Scientist: Which surface of the target, a DUF6966 domain-containing protein from Micromonospora, does the binder cover?

The target sequence is: MKNNADRLHNLLLEVAYVLRIDEPRWSSSVAGLGRRLDEAGTDRHVRQRVVRDILGLYRHGMGGFQDVVLQRDGAVLPEQQQLDRLRSALFEESRRQLAGEPL

The starting binder, a nanobody, is: ELQLVESGGGLVQAGGSLTVSCAASGFTITSFNIGWSRQAPGKERELVAMISVSEVILYADTVEGRFTISRDNAKNTLYLQMNSLKPEDTAMYYCVARRLSIRRGVFTFREYWGQGTQVTVSG

Colleague: The modelled site is a helical surface that mixes charged, polar and hydrophobic side chains. Every structure and outcome here is computed, and none comes from a binding measurement. Residues are numbered sequentially along each chain, without an antibody numbering scheme.

Scientist: What does the first step, L100Y in the binder's CDR3 loop, do?

Colleague: It ranks lower, so the start remains the working design. Tyrosine is larger and more polar than leucine, but neither version can be placed reliably on the target, so contacts cannot explain the drop.

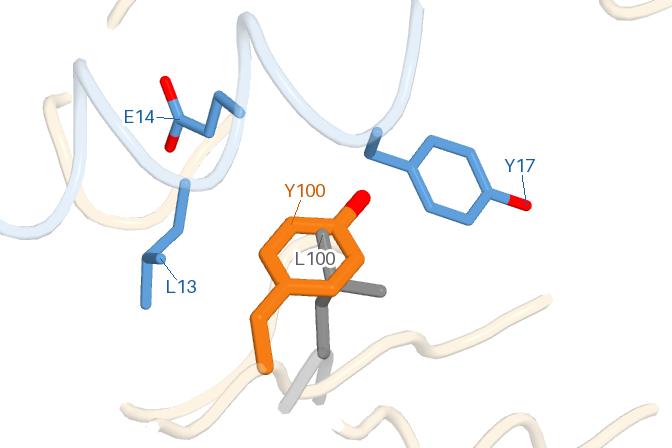
L100Y is shown with target L13, E14 and Y17, with the old side chain gray, the new one orange and target residues blue. Dashes in these pictures mark polar contacts in a single prediction; the description keeps to bonds found in a majority of the models.

Scientist: And F109P, further along CDR3?

Colleague: That ranks higher and becomes the working design. The binder now has a credible position, with P109 just grazing target Y17. So light a contact explains little, though proline's restricted backbone may help shape the loop.

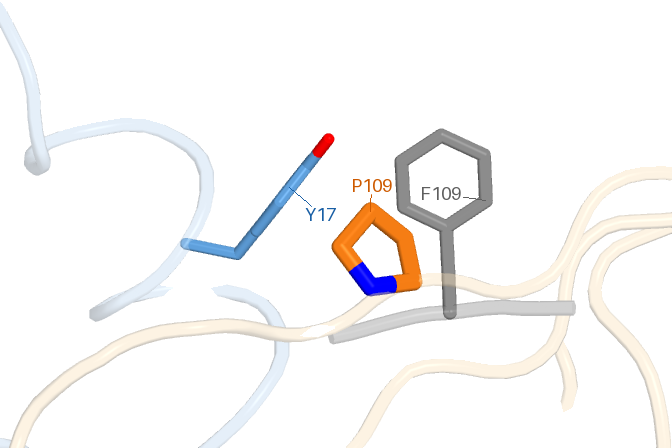
F109P is shown with target Y17.

Scientist: What about N33R in CDR1?

Colleague: It ranks far lower, and asparagine stays. N33 lies at the edge of target E14, whereas with arginine the binder's placement becomes uncertain. Opposite charges might look attractive, but the long side chain may not fit here.

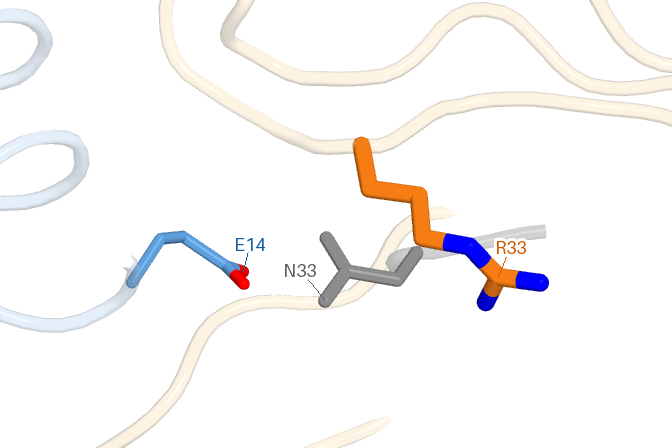
N33R is shown with target E14.

Scientist: How does R98I in CDR3 fare?

Colleague: The design ranks far higher, and the substitution is carried forward. Arginine only brushes target Y17, while isoleucine packs against it. Elsewhere, binder L47 gains contact with target Q82, and binder S52 and V53 engage target E14 through packing and a backbone hydrogen bond, respectively. Binder F107 leaves target R20. A compact hydrophobic side chain probably suits the tyrosine ring better than a long, charged one.

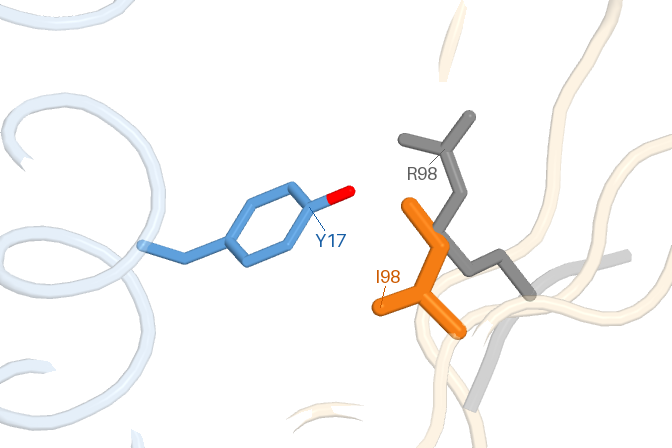
R98I is shown with target Y17.

Scientist: Back in CDR1, what happens with N33S?

Colleague: The rank is about level, so N33 stays. Serine, like asparagine, hardly reaches target E14, although binder V53 now rests against that glutamate. Either small polar residue seems acceptable.

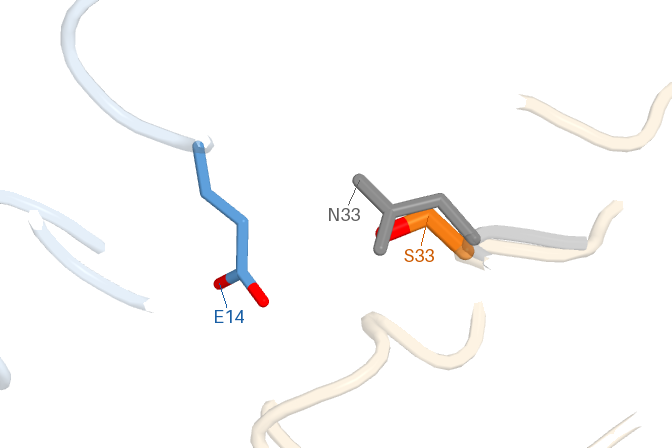
N33S is shown with target E14.

Scientist: And I57V in CDR2?

Colleague: It ranks much the same and is not kept. Both side chains only skim target R85, so the carbon that valine lacks probably does little at the interface.

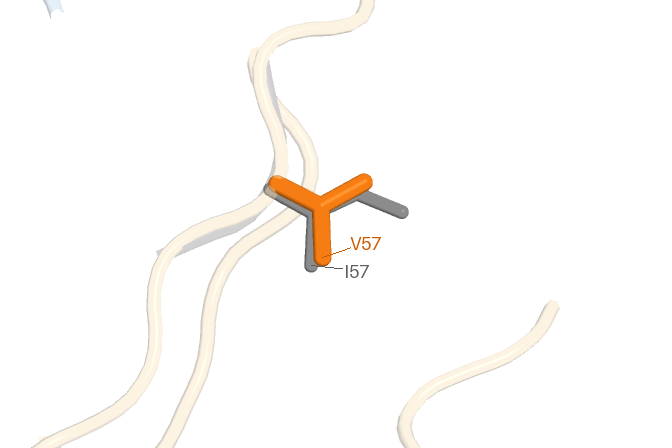
I57V is shown with no target residue near enough to draw.

Scientist: What comes of E111F in CDR3?

Colleague: It ranks far lower, leaving the working design unchanged. Glutamate makes a hydrogen bond to target Y17 and a salt bridge with target R20. Phenylalanine can make neither and merely grazes Y17. Binder V56 and F107 pick up target R85 and R20, respectively, but the contacts with target Q82 and E14 that came with R98I disappear. Losing the polar anchor appears to disturb distant parts of the interface.

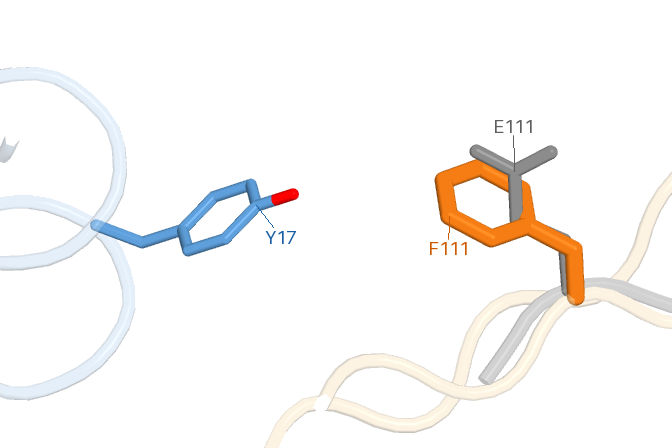
E111F is shown with target Y17, with the old binder laid onto the new pose.

Scientist: What about L100F and S101M together in CDR3?

Colleague: The pair ranks far lower, and both are dropped. Binder L100 nestles against target L13, E14 and Y17, while phenylalanine misses Y17. Binder S101 lightly touches target L13, and methionine finds no lasting partner. The lost tyrosine contact may matter, but this step cannot separate the substitutions.

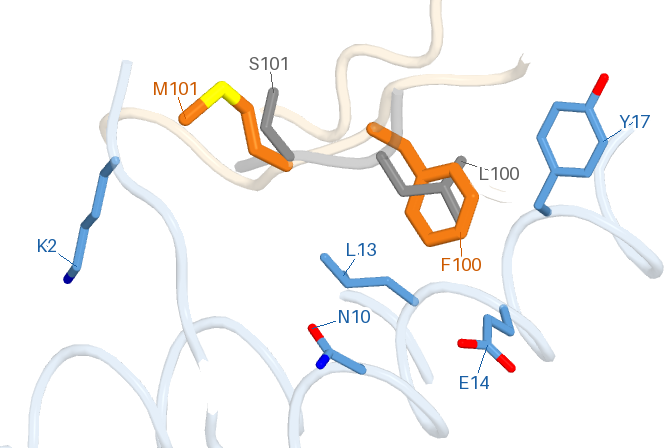
L100F and S101M are shown with target K2, N10, L13, E14 and Y17.

Scientist: How does L58F in CDR2 compare?

Colleague: Its rank is essentially unchanged, so leucine remains. Both residues lie against target Q82 and R85, though binder L47 loses Q82 in the variant. The ring seems to offer no net advantage.

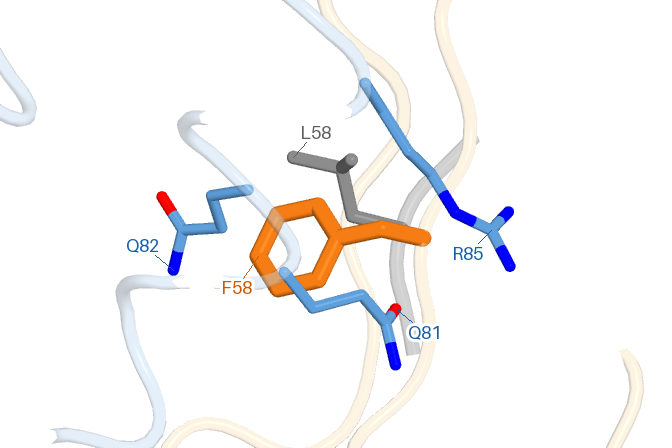
L58F is shown with target Q81, Q82 and R85.

Scientist: And S52T with V53Q, also in CDR2?

Colleague: Together they rank higher, and both enter the working design. Threonine keeps serine's hydrogen bond and packing with target E14. Glutamine, like valine, rests on target N10 and makes a backbone hydrogen bond to E14. These unchanged contacts do not explain the gain, and neither substitution can be credited alone.

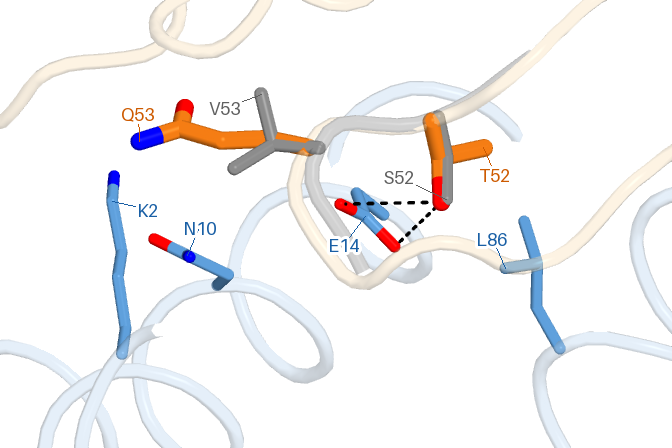
S52T and V53Q are shown with target K2, N10, E14 and L86.

Scientist: What follows from Q53G in CDR2 combined with F107W in CDR3?

Colleague: That combination ranks far lower and is set aside. Glycine preserves the backbone bond to target E14 but has no side chain to lay on target N10. Tryptophan keeps target L13, A16 and Y17 while trading A31 for R20. Binder I98 also loses target Y17, and binder I102 loses target L13 and G34. Either substitution, or both, could be responsible.

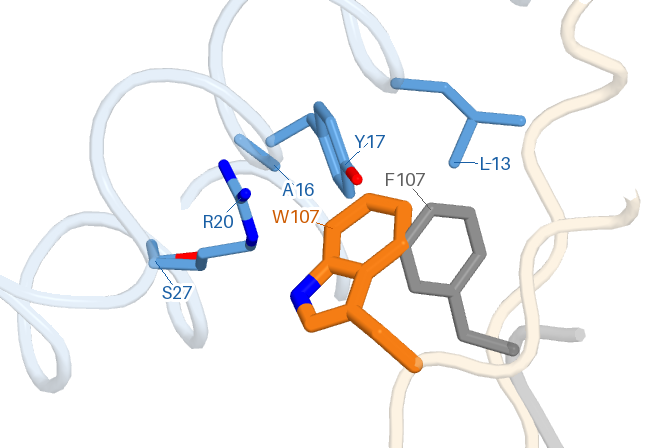
F107W is shown with target L13, A16, Y17, R20 and S27, with the old binder laid onto the new pose.

Scientist: What does F107L do?

Colleague: It ranks about even, and F107 is retained. Leucine still covers target L13, A16 and Y17 but misses A31, and binder G105 loses its backbone hydrogen bond to target R35. This patch apparently accepts a hydrophobic side chain without an aromatic ring.

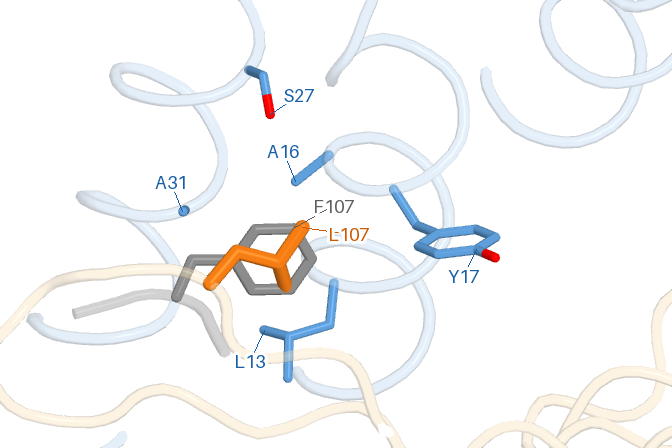
F107L is shown with target L13, A16, Y17, S27 and A31.

Scientist: And L100G in CDR3?

Colleague: This ranks far lower, so leucine stays. Its packing against target L13, E14 and Y17 vanishes, and the binder shifts. Binder E64 loses its salt bridge with target R85, while binder I102 and G105 lose target G34 and R35, respectively. With tyrosine also ranking lower earlier, as does the pair containing phenylalanine, leucine's size and shape seem well matched to this spot.

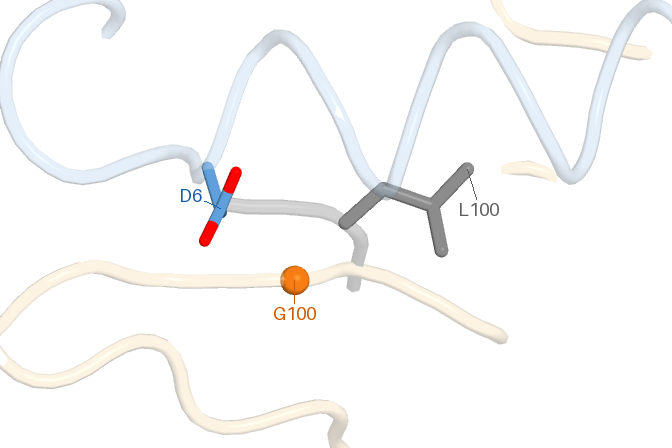
L100G is shown with target D6, with the old binder laid onto the new pose.

Scientist: How about E111T in the same loop?

Colleague: It ranks far lower and is discarded. Short, neutral threonine makes no consistent target contact, giving up glutamate's bonds to target Y17 and R20. Binder I98 comes off Y17, binder I102 comes off target G34 and R35, and binder F107 meets R20. Taken with E111F, this suggests that the position needs glutamate's charge and reach.

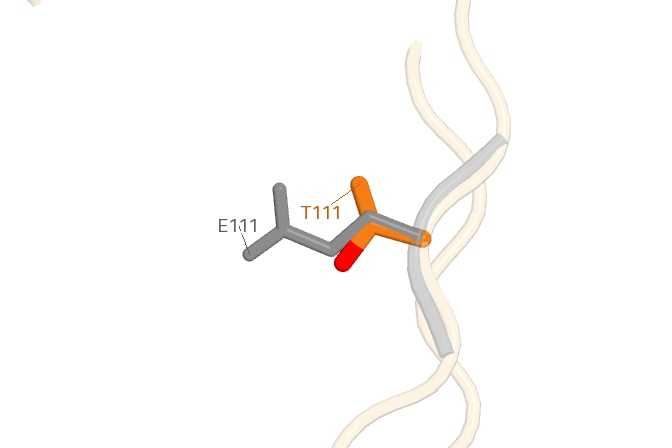
E111T is shown with the old binder laid onto the new pose and no target residue near enough to draw.

Scientist: What is the effect of P109R, nearby in CDR3?

Colleague: The variant ranks far lower, and proline is kept. Both residues pack against target Y17, so the contact changes lie elsewhere. Binder I98, L100 and I102 lose target Y17, E14 and G34, respectively, while binder S54 and F107 gain target N10 and R20. Since proline outranks both phenylalanine and arginine, it plausibly holds the loop in a shape that lets its neighbours pack.

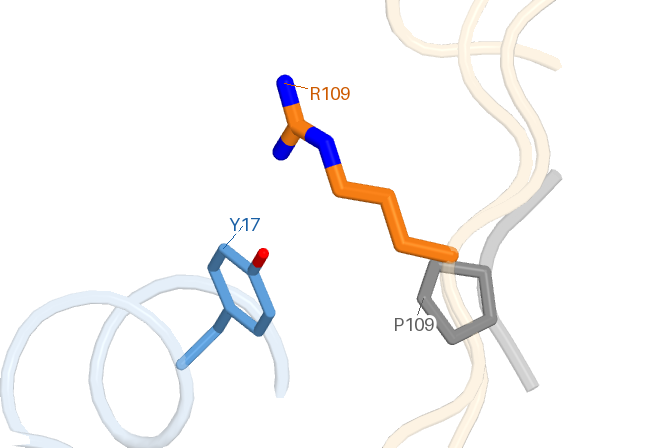
P109R is shown with target Y17, with the old binder laid onto the new pose.

Scientist: And F107W on its own?

Colleague: It ranks lower, so phenylalanine remains. Tryptophan retains target L13, A16, Y17 and A31 and adds R20. At target R85, binder I57 gains a backbone hydrogen bond while binder E64 loses its salt bridge. The larger ring may be too bulky for a site that accepts leucine or phenylalanine. The drop is smaller than with Q53G included, suggesting that glycine adds a cost there.

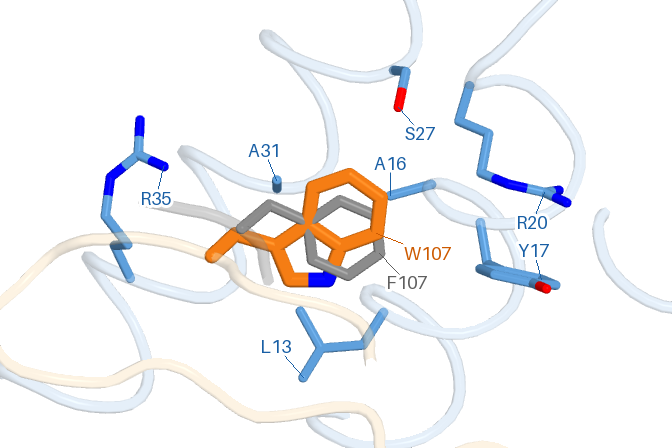
F107W is shown with target L13, A16, Y17, R20, S27, A31 and R35.

Scientist: How does L58F fare now that the binder carries T52 and Q53?

Colleague: Again it ranks about the same and is not adopted. Phenylalanine adds target L86 to leucine's Q82 and R85. Binder I57 gains a backbone hydrogen bond to R85, and binder E64 loses its hydrogen bond to target Q81. These changes may offset each other.

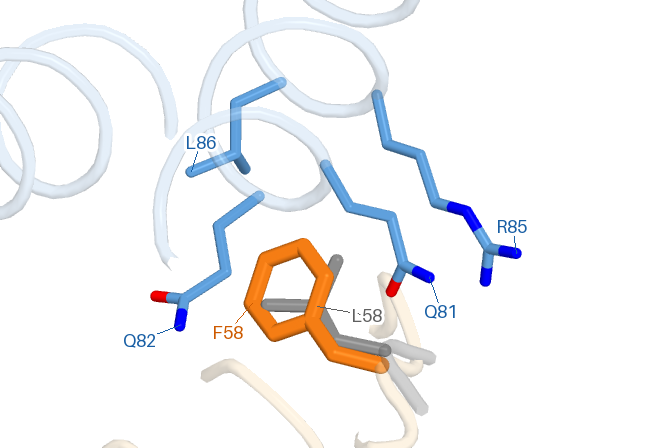
L58F is shown with target Q81, Q82, R85 and L86.

Scientist: And L58Y?

Colleague: The rank hardly moves, and leucine stays. Tyrosine keeps target Q82 and exchanges R85 for L86. This position seems to tolerate several sizeable side chains.

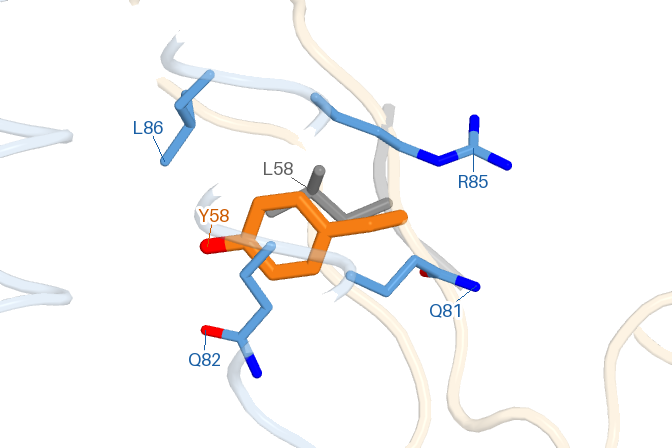
L58Y is shown with target Q81, Q82, R85 and L86.

Scientist: What about I102L in CDR3?

Colleague: It ranks on a par with the working design, which keeps isoleucine. Both isomers sit against target L13, G34 and R35, so the branch point appears to matter little.

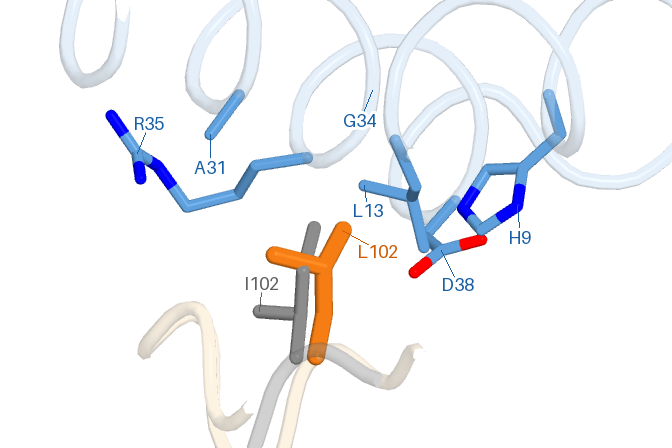
I102L is shown with target H9, L13, A31, G34, R35 and D38.

Scientist: Which design comes out best overall?

Colleague: The one carrying S52T, V53Q, R98I and F109P. It ranks far higher than the start, and its interface is confidently predicted.

Its sequence is: ELQLVESGGGLVQAGGSLTVSCAASGFTITSFNIGWSRQAPGKERELVAMITQSEVILYADTVEGRFTISRDNAKNTLYLQMNSLKPEDTAMYYCVAIRLSIRRGVFTPREYWGQGTQVTVSG

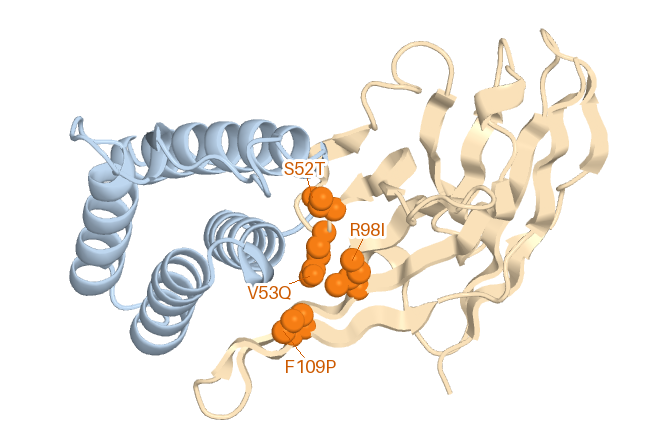
The whole final complex is shown with the target pale blue, the binder pale orange and side chains that differ from the start as orange spheres.

Scientist: So what does this target want from a binder?

Colleague: The predictions favor hydrophobic CDR3 packing around target L13 and Y17, with isoleucine at binder position 98, leucine at 100, isoleucine or leucine at 102, and phenylalanine or leucine at 107. They also favor proline at 109, probably for loop shape, and glutamate at 111 to bond with target Y17 and R20.

In CDR2, they favor T52 and Q53 as a pair, which join binder S54 in hydrogen bonding to target E14. Binder position 58 accepts leucine, phenylalanine or tyrosine against target Q82. The modelled framework contributes too, with binder L47 on Q82, binder D61 and E64 bonding to target Q81, and E64 pairing with target R85, though no substitution tests these.

On the binder, the predictions argue against arginine at 33, 98 or 109, glycine or tyrosine at 100, tryptophan at 107, phenylalanine at 109, and phenylalanine or threonine at 111. Side chains that fit and preserve their neighbours' contacts tend to rank higher than those that simply add bulk.